Trp38 is the residue to notice first on this target: a broad aromatic side chain on a helix, with Thr37 beside it and Ile34 and Ile41 close by in the sequence. Around that largely nonpolar patch sit charged residues, among them Glu30, Arg40 and Glu45, and a nearby strand offers Met49, His50 and Glu51. The target is a DUF2188 domain-containing protein from Actinomycetes. The binder is a 94-residue minibinder whose first strand runs along this site, with Val12 against Trp38. Structures and outcomes alike are calculated here, and only experiments could confirm them.

Target sequence: MATSVTHEVWIELCSGGRAFVGQEIATRAEASAIANTWIRIARDEPDGMHETMTGSGIVVRGSAIVAVRVQKEVPRRPLAPPRDGSWL

Starting binder sequence: SPPRYRLMVTPVMRIGPDGRRRALLHILAINEDAEDAEDADPAARADLEIVEVPVEVARRFGLDRPTRLPPSGASLEEVRRLARELAERLEAAA

The two are predicted to dock like this:
Amino acid sequence: MATSVTHEVWIELCSGGRAFVGQEIATRAEASAIANTWIRIARDEPDGMHETMTGSGIVVRGSAIVAVRVQKEVPRRPLAPPRDGSWL
Amino acid sequence: SPPRYRLMVTPVMRIGPDGRRRALLHILAINEDAEDAEDADPAARADLEIVEVPVEVARRFGLDRPTRLPPSGASLEEVRRLARELAERLEAAA
């Protein structure tokens, strides 16, 4: 299986900490979509409390988010091909 | 040739004032031909739908994690229609 680049998405907090909101994301477009969701939370819901459903479960107030970053990573192990969701 | 899109769902857990957790499902278009979602049509960069459901409903649909959905290669109009349809199904299940 050919090694491919994956993406991590994380938020930087005013406390100086960070939290992952996406890991092993196959494409830049998907990672950007995740990042944009958290950017909108930070801008539009400064008092809202949110938690990632795929990360550590850290609870974040929108006003605590100072940055959202997408970072490319080369995986250490081969990844299974991503599976599409099913809704039809 | 026109841009090609597909749907993606980005879930977050919203914690209400009563401390109860609900899944907030952001349904959006991904431009399959762009390296950056911000290069897409501004209308495609916004959420197409946002649906709040109980966490168990999100899990039942397999939408409790960032998920791309078929079909690929759709027009923007098609993914808007599919996003509305998905939102309606989620709301009915909630």
């Amino acid at each position: 299986m050919a090694t491919s680049v994956t993406h991590e998405v994380w938020i930087e907090l005013c406390s100086g900490g960070r939290a992952f909101v996406g890991q092993e994301i196959a494409t830049r477009a998907e990672a950007s979509a995740i990042a944009n969701t958290w950017i909108r939370i930070a801008r539009d819901e400064p008092d809202g409390m949110h938690e990632t459903m795929t990360g550590s479960g850290i609870v974040v107030r929108g006003s605590a988010i100072v940055a959202v970053r997408v970072q490319k990573e080369v995986p250490r192990r081969p990844l299974a091909p991503p599976r599409d969701g099913s809704w039809l | 040739s026109p841009p090609r899109y597909r749907l993606m769902v980005t879930p977050v857990m919203r914690i209400g004032p009563d401390g109860r957790r609900r899944a907030l499902l952001h349904i959006l278009a991904i431009n399959e031909d762009a390296e950056d979602a911000e290069d897409a049509d501004p209308a495609a960069r916004a959420d197409l739908e946002i649906v709040e459901v109980p966490v168990e409903v999100a899990r039942r649909f397999g939408l409790d994690r960032p998920t791309r959905l078929p079909p690929s290669g759709a027009s923007l109009e098609e993914v808007r229609r599919l996003a509305r349809e998905l939102a309606e199904r989620l709301e009915a299940a909630a």

Each mutant below is compared with the parent sequence, meaning the starting binder until an edit is carried forward. Try to guess each result before reading on.

Methionine 8 lies on the binder's first strand. What does the edit methionine 8 to arginine do to predicted binding?

Prediction: the mutant scores far below the parent sequence, which stays in place. Binder Met8 rests against target Glu30 and Ile34. Arg8 forms a salt bridge with Glu30 but loses Ile34, and the whole pose shifts, costing Val12 its contacts with target Ile41 and His50. A likely reason is that a charged side chain suits the nonpolar part of this spot poorly, even with an acid within reach.

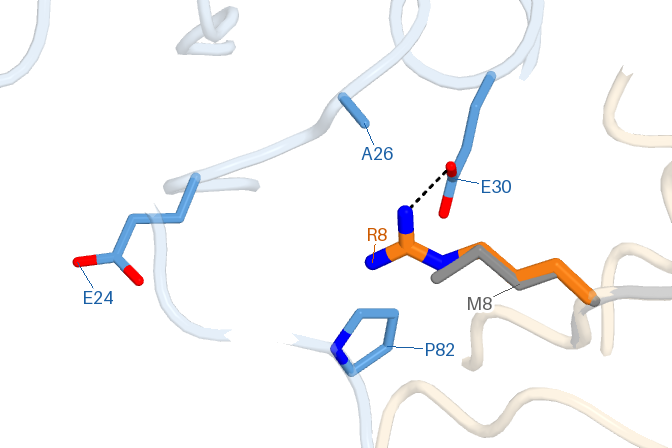
Methionine 8 to arginine, with the old side chain gray, the new one orange and target residues Glu24, Ala26, Glu30 and Pro82 blue; the old binder is laid onto the new pose. In every panel, a dashed line is a polar contact in that particular model; some don't hold up in repeat predictions, and the text doesn't count them.

Arginine 89 sits on the binder's second helix. How does the edit arginine 89 to phenylalanine fare?

Prediction: it scores level with the parent sequence, so arginine stays. The side chain of binder Arg89 hydrogen-bonds to the backbone of target Trp87 and lies against that residue, while Phe89 has no lasting contact with the target. Losing this contact without penalty suggests that it adds little to the modelled binding.

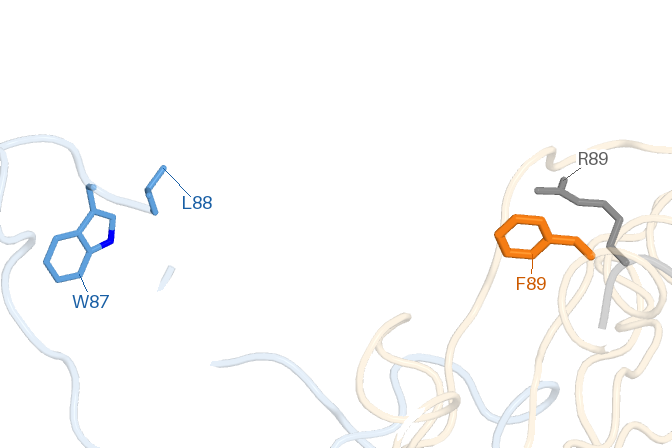
Arginine 89 to phenylalanine, with target residues Trp87 and Leu88.

Leucine 24 is on the second strand. Does the edit leucine 24 to histidine matter?

Prediction: hardly at all; the two score about the same, and the parent sequence is kept. Neither side chain at position 24 holds a steady contact with the target. Elsewhere, binder Pro11 loses target Met53, and binder Met13 loses its packing on Glu51 and Met53. The contacts alone do not explain why those losses go unpunished.

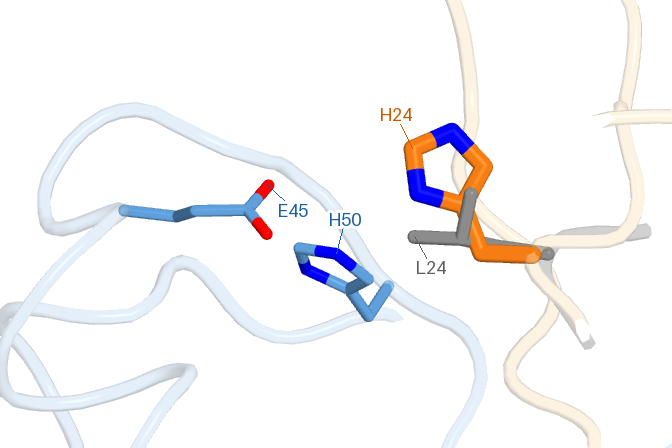
Leucine 24 to histidine, with target residues Glu45 and His50.

Arginine 65 belongs to a loop. What is expected of the edit arginine 65 to leucine?

Prediction: no real change in affinity, and the parent sequence remains. Binder Arg65 only grazes target Thr54, and Leu65 makes an equally faint contact with target Arg83. With so little contact before or after, a neutral result is unsurprising.

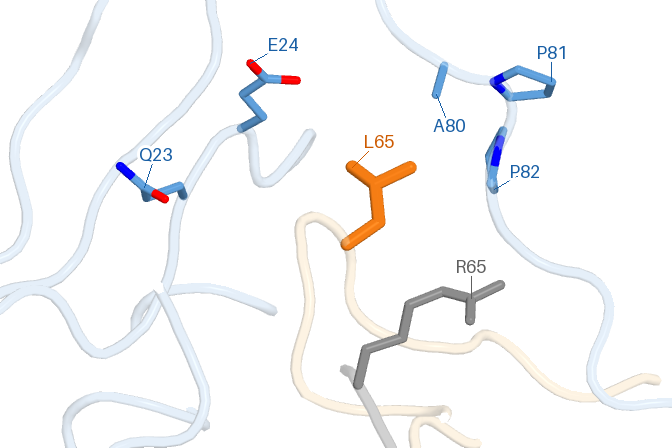
Arginine 65 to leucine, with target residues Gln23, Glu24, Ala80, Pro81 and Pro82; the old binder is laid onto the new pose.

Two edits now arrive together: arginine 14 to histidine on the first strand, and glutamate 38 to arginine in a loop. Is the double mutant stronger or weaker?

Prediction: it is expected to be a much weaker binder, and neither edit is kept. Binder Arg14 makes a salt bridge with target Glu45 and packs on His50. His14 keeps only His50, through a hydrogen bond. Position 38 has no steady contact either way. The pose also shifts, and binder Pro11 and Met13 both lose target Met53. Loss of the charge pairing with Glu45 may be to blame, though the pair does not separate the two edits.

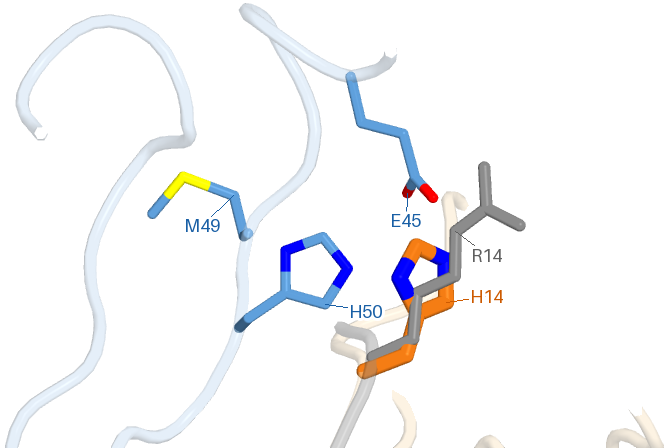
Arginine 14 to histidine, with target residues Glu45, Met49 and His50.

Methionine 13 is next to arginine 14 on the first strand. What follows from the edit methionine 13 to asparagine?

Prediction: the mutant scores above the parent sequence and replaces it, so Asn13 is carried forward. The backbone pairing between binder position 13 and target Glu51 survives. Met13 also packs on Glu51 and Met53; Asn13 gives up Met53 and gains a hydrogen bond to Glu51. Polar asparagine probably suits the acidic neighbor better than methionine does. The gain comes despite lost contacts from Pro11 to Met53 and from binder Ile30 to target Glu30.

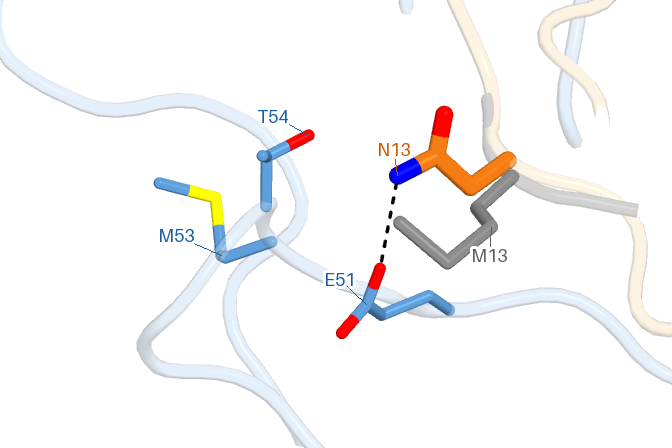
Methionine 13 to asparagine, with target residues Glu51, Met53 and Thr54.

Histidine 26 is on the second strand. Does the edit histidine 26 to threonine help or hurt?

Prediction: neither, to any clear degree, and histidine stays. Binder His26 packs on target Thr37, whereas Thr26 hydrogen-bonds to target Arg40 instead. One modest contact seems to stand in for another.

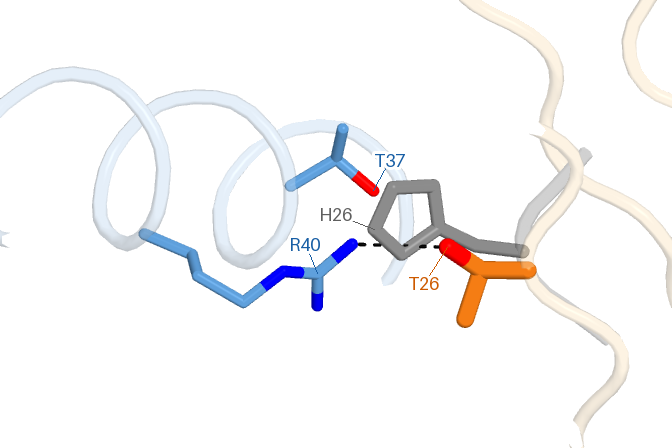
Histidine 26 to threonine, with target residues Thr37 and Arg40.

The next mutant combines alanine 46 to histidine on the third strand with arginine 68 to proline on the fourth. What happens to the modelled interaction?

Prediction: its strength is about unchanged, and the parent sequence holds its place. Position 46 touches nothing steadily before or after. Binder Arg68 packs on target Glu30 and forms a salt bridge with it; Pro68 only skims that residue. Meanwhile binder Arg6 takes up a salt bridge with Glu30, and binder Ile30 packs on it. Arg6 may therefore be making up for the lost charge pairing.

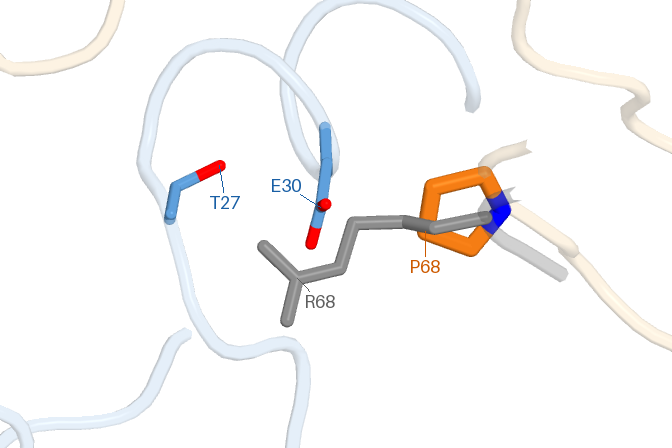
Arginine 68 to proline, with target residues Thr27 and Glu30.

Glutamate 38 returns, this time alone. What does the edit glutamate 38 to aspartate do?

Prediction: it scores on a par with the parent sequence, and glutamate is retained. Binder Glu38 comes only lightly near target Arg28, and the shorter Asp38 has no steady contact. The acid is evidently not doing much here in the model.

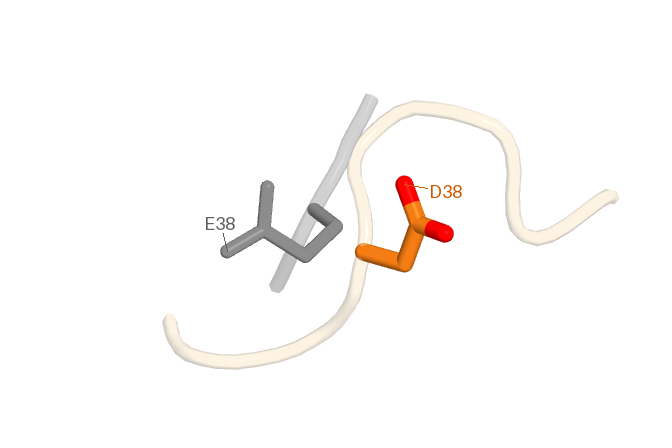
Glutamate 38 to aspartate, with the old binder laid onto the new pose and no target residue close enough to be drawn.

Two tryptophans are introduced at once: isoleucine 30 to tryptophan on the second strand and alanine 37 to tryptophan in a loop. How does this mutant compare?

Prediction: it is far inferior by the score, and both edits are dropped. Binder Ile30 packs on target Ala29, but Trp30 finds no steady partner. Ala37 lightly touches target Arg28, and Trp37 does no better against Ala29. The pose shifts: binder His26 gains a hydrogen bond to target Arg40, while binder Arg45 loses Ser32 and Ala33. Added bulk may not fit here, but the pair cannot show which tryptophan does the harm.

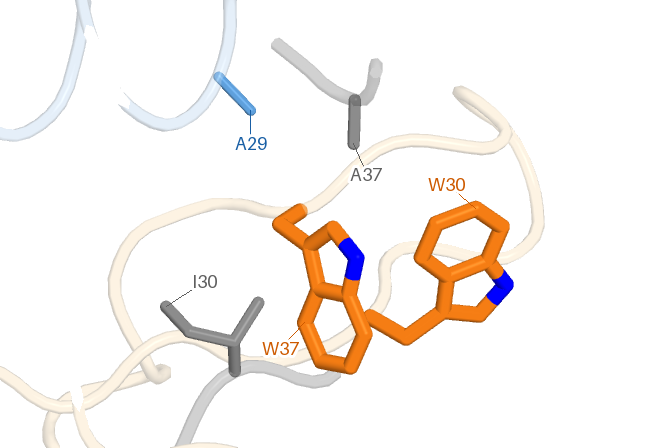
Isoleucine 30 to tryptophan and alanine 37 to tryptophan, with target residue Ala29; the old binder is laid onto the new pose.

Now arginine 14 to glycine is joined by arginine 45 to lysine on the third strand. What is the expected effect?

Prediction: affinity is expected to fall sharply, and the parent sequence stays. Gly14 has no side chain with which to keep binder Arg14's salt bridge to target Glu45 or its packing on His50; only faint contact with Met49 and His50 remains. Lys45 holds Arg45's contacts with Ser32 and Ala33 and adds Asn36. New contacts also appear, from binder Arg6 and Ile30 to target Glu30 and from binder Asn13 to Thr54, yet they do not rescue the mutant. The lost charge pairing at position 14 is a plausible cause, not an isolated one.

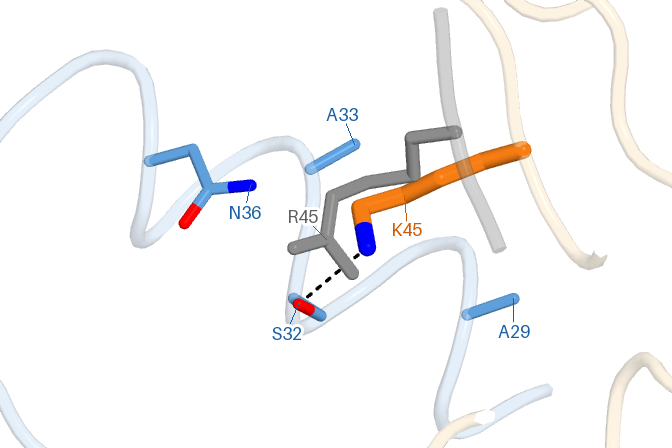
Arginine 45 to lysine, with target residues Ala29, Ser32, Ala33 and Asn36.

Another pair: valine 12 to serine on the first strand and arginine 45 to methionine on the third. Where does it score?

Prediction: below the parent sequence, by a plain margin, so neither edit is adopted. Binder Val12 packs on target Trp38, Ile41 and His50. Ser12 keeps Trp38, trades packing on His50 for a hydrogen bond, and loses Ile41. Met45 retains Ser32 and Ala33 and adds Asn36, including a hydrogen bond from the binder's backbone. The smaller, polar serine probably suits the nonpolar surface less well, but the two edits are not tested apart.

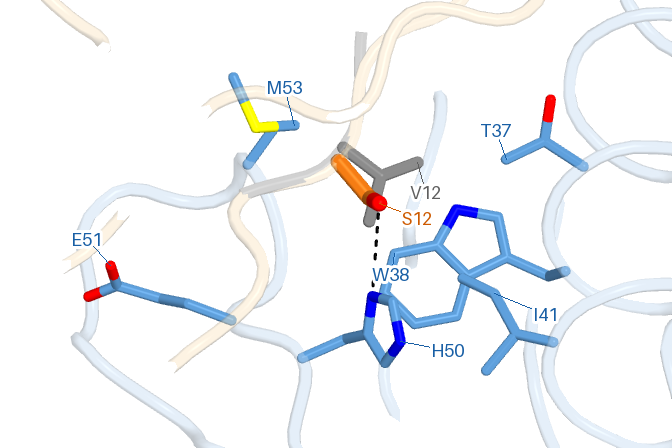
Valine 12 to serine, with target residues Thr37, Trp38, Ile41, His50, Glu51 and Met53.

Position 14 now changes by itself. What comes of the edit arginine 14 to leucine?

Prediction: the modelled interaction gets much weaker, and arginine is kept. Leu14 still packs on target His50, as Arg14 does, but cannot form the salt bridge with Glu45. Binder Arg6 and Ile30 pick up contacts with target Glu30, and the backbone of binder Asp64 hydrogen-bonds to Thr54, without making good the loss. With no second edit to confuse matters, the missing positive charge is the likeliest reason.

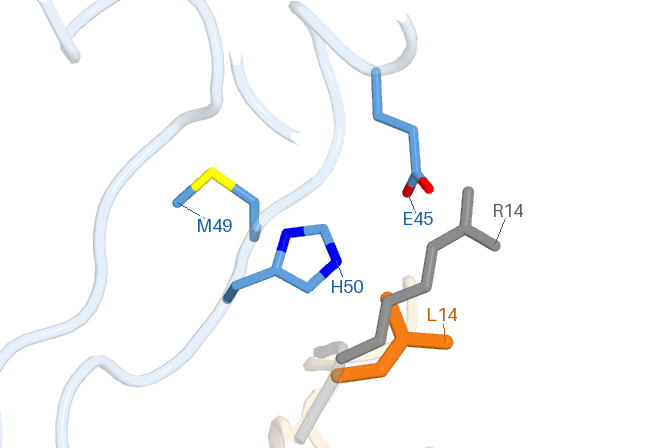
Arginine 14 to leucine, with target residues Glu45, Met49 and His50.

Position 8 comes back as methionine 8 to phenylalanine, paired with isoleucine 50 to glutamine on the third strand. What is the result?

Prediction: the double mutant is superior by the score, and both Phe8 and Gln50 pass into the new parent sequence. Phe8 packs on target Glu30, Ala33 and Ile34, just as Met8 does in the previous parent. Ile50 merely brushes target Arg40, and Gln50 has no steady contact. Binder Arg6 gains a salt bridge with Glu30 and binder Ile30 packs on it, although binder Glu35 now brings a like charge close to the same residue. The aromatic ring may suit this patch, but the credit cannot be divided between the edits.

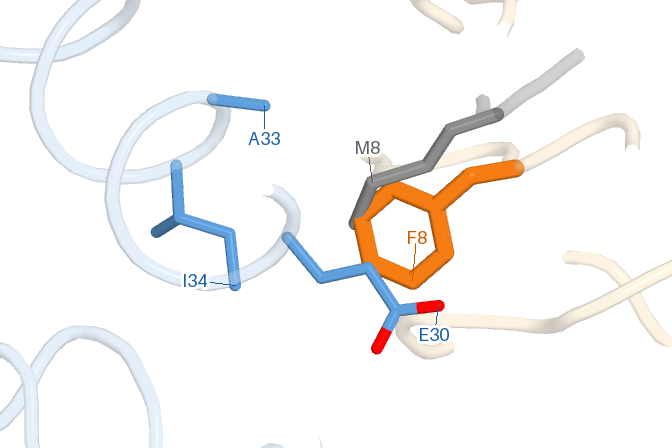
Methionine 8 to phenylalanine, with target residues Glu30, Ala33 and Ile34.

Alanine 37 is tried again, alone. Does the edit alanine 37 to serine shift the prediction?

Prediction: no; the scores are nearly equal and alanine remains. Both side chains touch target Arg28 only lightly. This small change leaves the local contact essentially as it was.

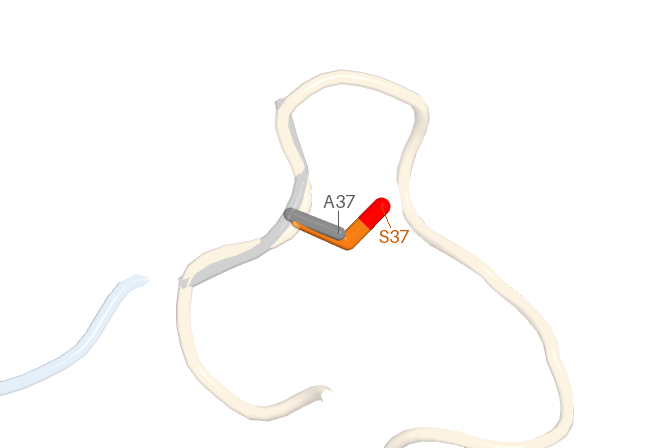
Alanine 37 to serine, with no target residue close enough to be drawn.

The parent sequence has changed since threonine was last tried at position 26. How does histidine 26 to threonine do now?

Prediction: it is again about as strong as the parent sequence, and histidine stays. Binder His26 packs on target Thr37; Thr26 makes only slight contact there, and this time no hydrogen bond to Arg40 appears. Across both backgrounds, this position seems tolerant of the swap.

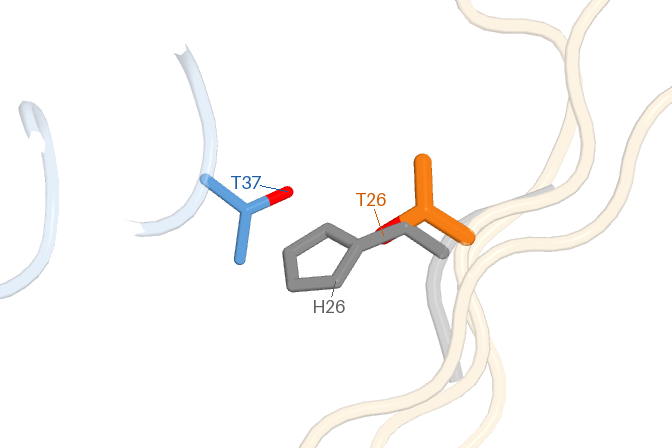
Histidine 26 to threonine in the newer parent sequence, with target residue Thr37.

Threonine 10 lies between positions 8 and 12 on the first strand. What does the edit threonine 10 to valine do?

Prediction: it is expected to enhance affinity, by a plain step, and Val10 is carried forward. Binder Thr10 only lightly meets target Ile34 and Thr37, whereas Val10 packs on both and on Ala33 as well. A nonpolar side chain likely fits this mostly nonpolar stretch of helix better.

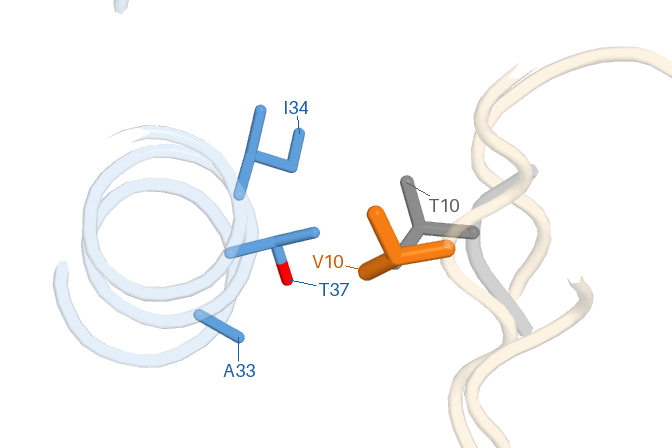
Threonine 10 to valine, with target residues Ala33, Ile34 and Thr37.

Leucine 28 is on the second strand. Is a polar side chain tolerated in the edit leucine 28 to asparagine?

Prediction: yes, with no clear gain or loss, and the parent sequence is unchanged. Leu28 and Asn28 both pack on target Ala33. Around them, binder Arg21 packs on Glu51, Arg45 trades Ser32 for Asn36, Arg68 packs on Glu30, and Pro66 loses Ile25. This mix of gains and losses fits a neutral score, though it does not prove the reason.

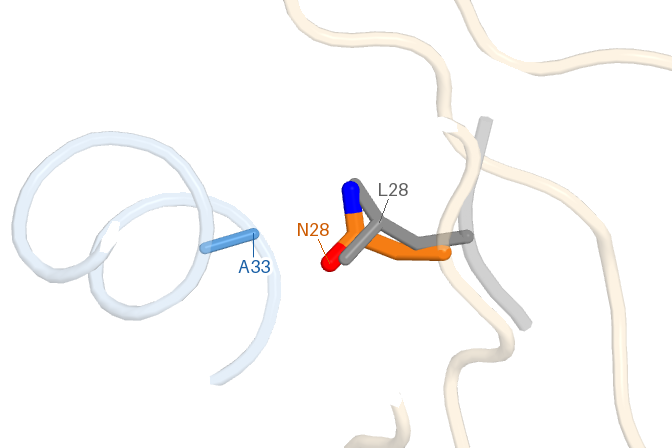
Leucine 28 to asparagine, with target residue Ala33.

Aspartate 39 sits in a loop. What is expected from the edit aspartate 39 to serine?

Prediction: the mutant binds about equally well by the score, and aspartate is retained. Binder Asp39 only lightly touches target Arg28, while Ser39 packs on it. The added contact brings no clear benefit, perhaps because serine lacks the negative charge that could favor arginine.

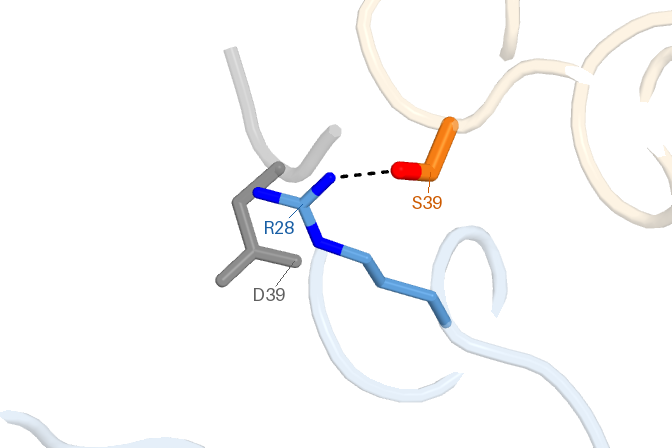
Aspartate 39 to serine, with target residue Arg28; the old binder is laid onto the new pose.

The best design overall is therefore the parent sequence holding Phe8, Val10, Asn13 and Gln50. It scores far above the starting binder, and its modelled interface is a confident one.

Final binder sequence: SPPRYRLFVVPVNRIGPDGRRRALLHILAINEDAEDAEDADPAARADLEQVEVPVEVARRFGLDRPTRLPPSGASLEEVRRLARELAERLEAAA

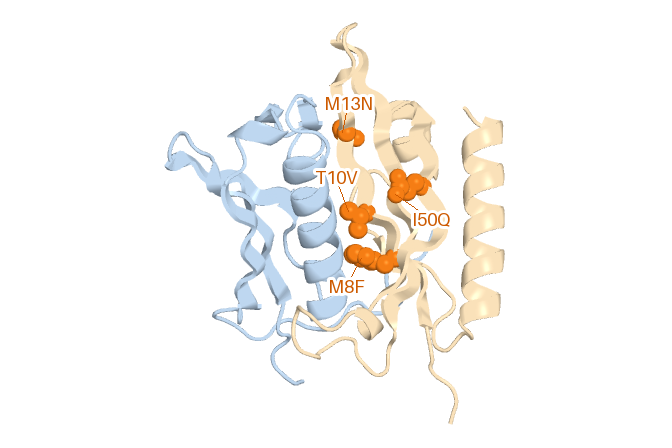
The whole final complex, with the target pale blue, the binder pale orange and the side chains that differ from the start shown as orange spheres.

What, then, does this target want from a binder? The predictions favor a first strand that alternates its chemistry to match the surface. Positions 8, 10 and 12 face the helix and favor nonpolar side chains: phenylalanine against Glu30, Ala33 and Ile34; valine against Ala33, Ile34 and Thr37; and valine again against Trp38, Ile41 and His50. The case is clearest at position 10, where valine is tested alone. Arginine at position 8 is strongly disfavored, while the benefit of phenylalanine there and the harm of serine at position 12 each come from paired edits.

Position 13 favors a polar side chain beside target Glu51, and asparagine earns that on its own. Position 14 calls for arginine, which pairs with Glu45: histidine, glycine and leucine all lose that salt bridge and all score far lower, with leucine tested alone. Binder Arg6 and Arg68 can also answer the negative charge of Glu30, though proline at position 68 is tolerated in its pair.

Beyond this strand the model is more forgiving. Threonine at position 26, asparagine at 28 and small changes at 37, 38 and 39 leave the score about level. Bulk is riskier: tryptophans at 30 and 37 together are best avoided, though which one does the damage remains open.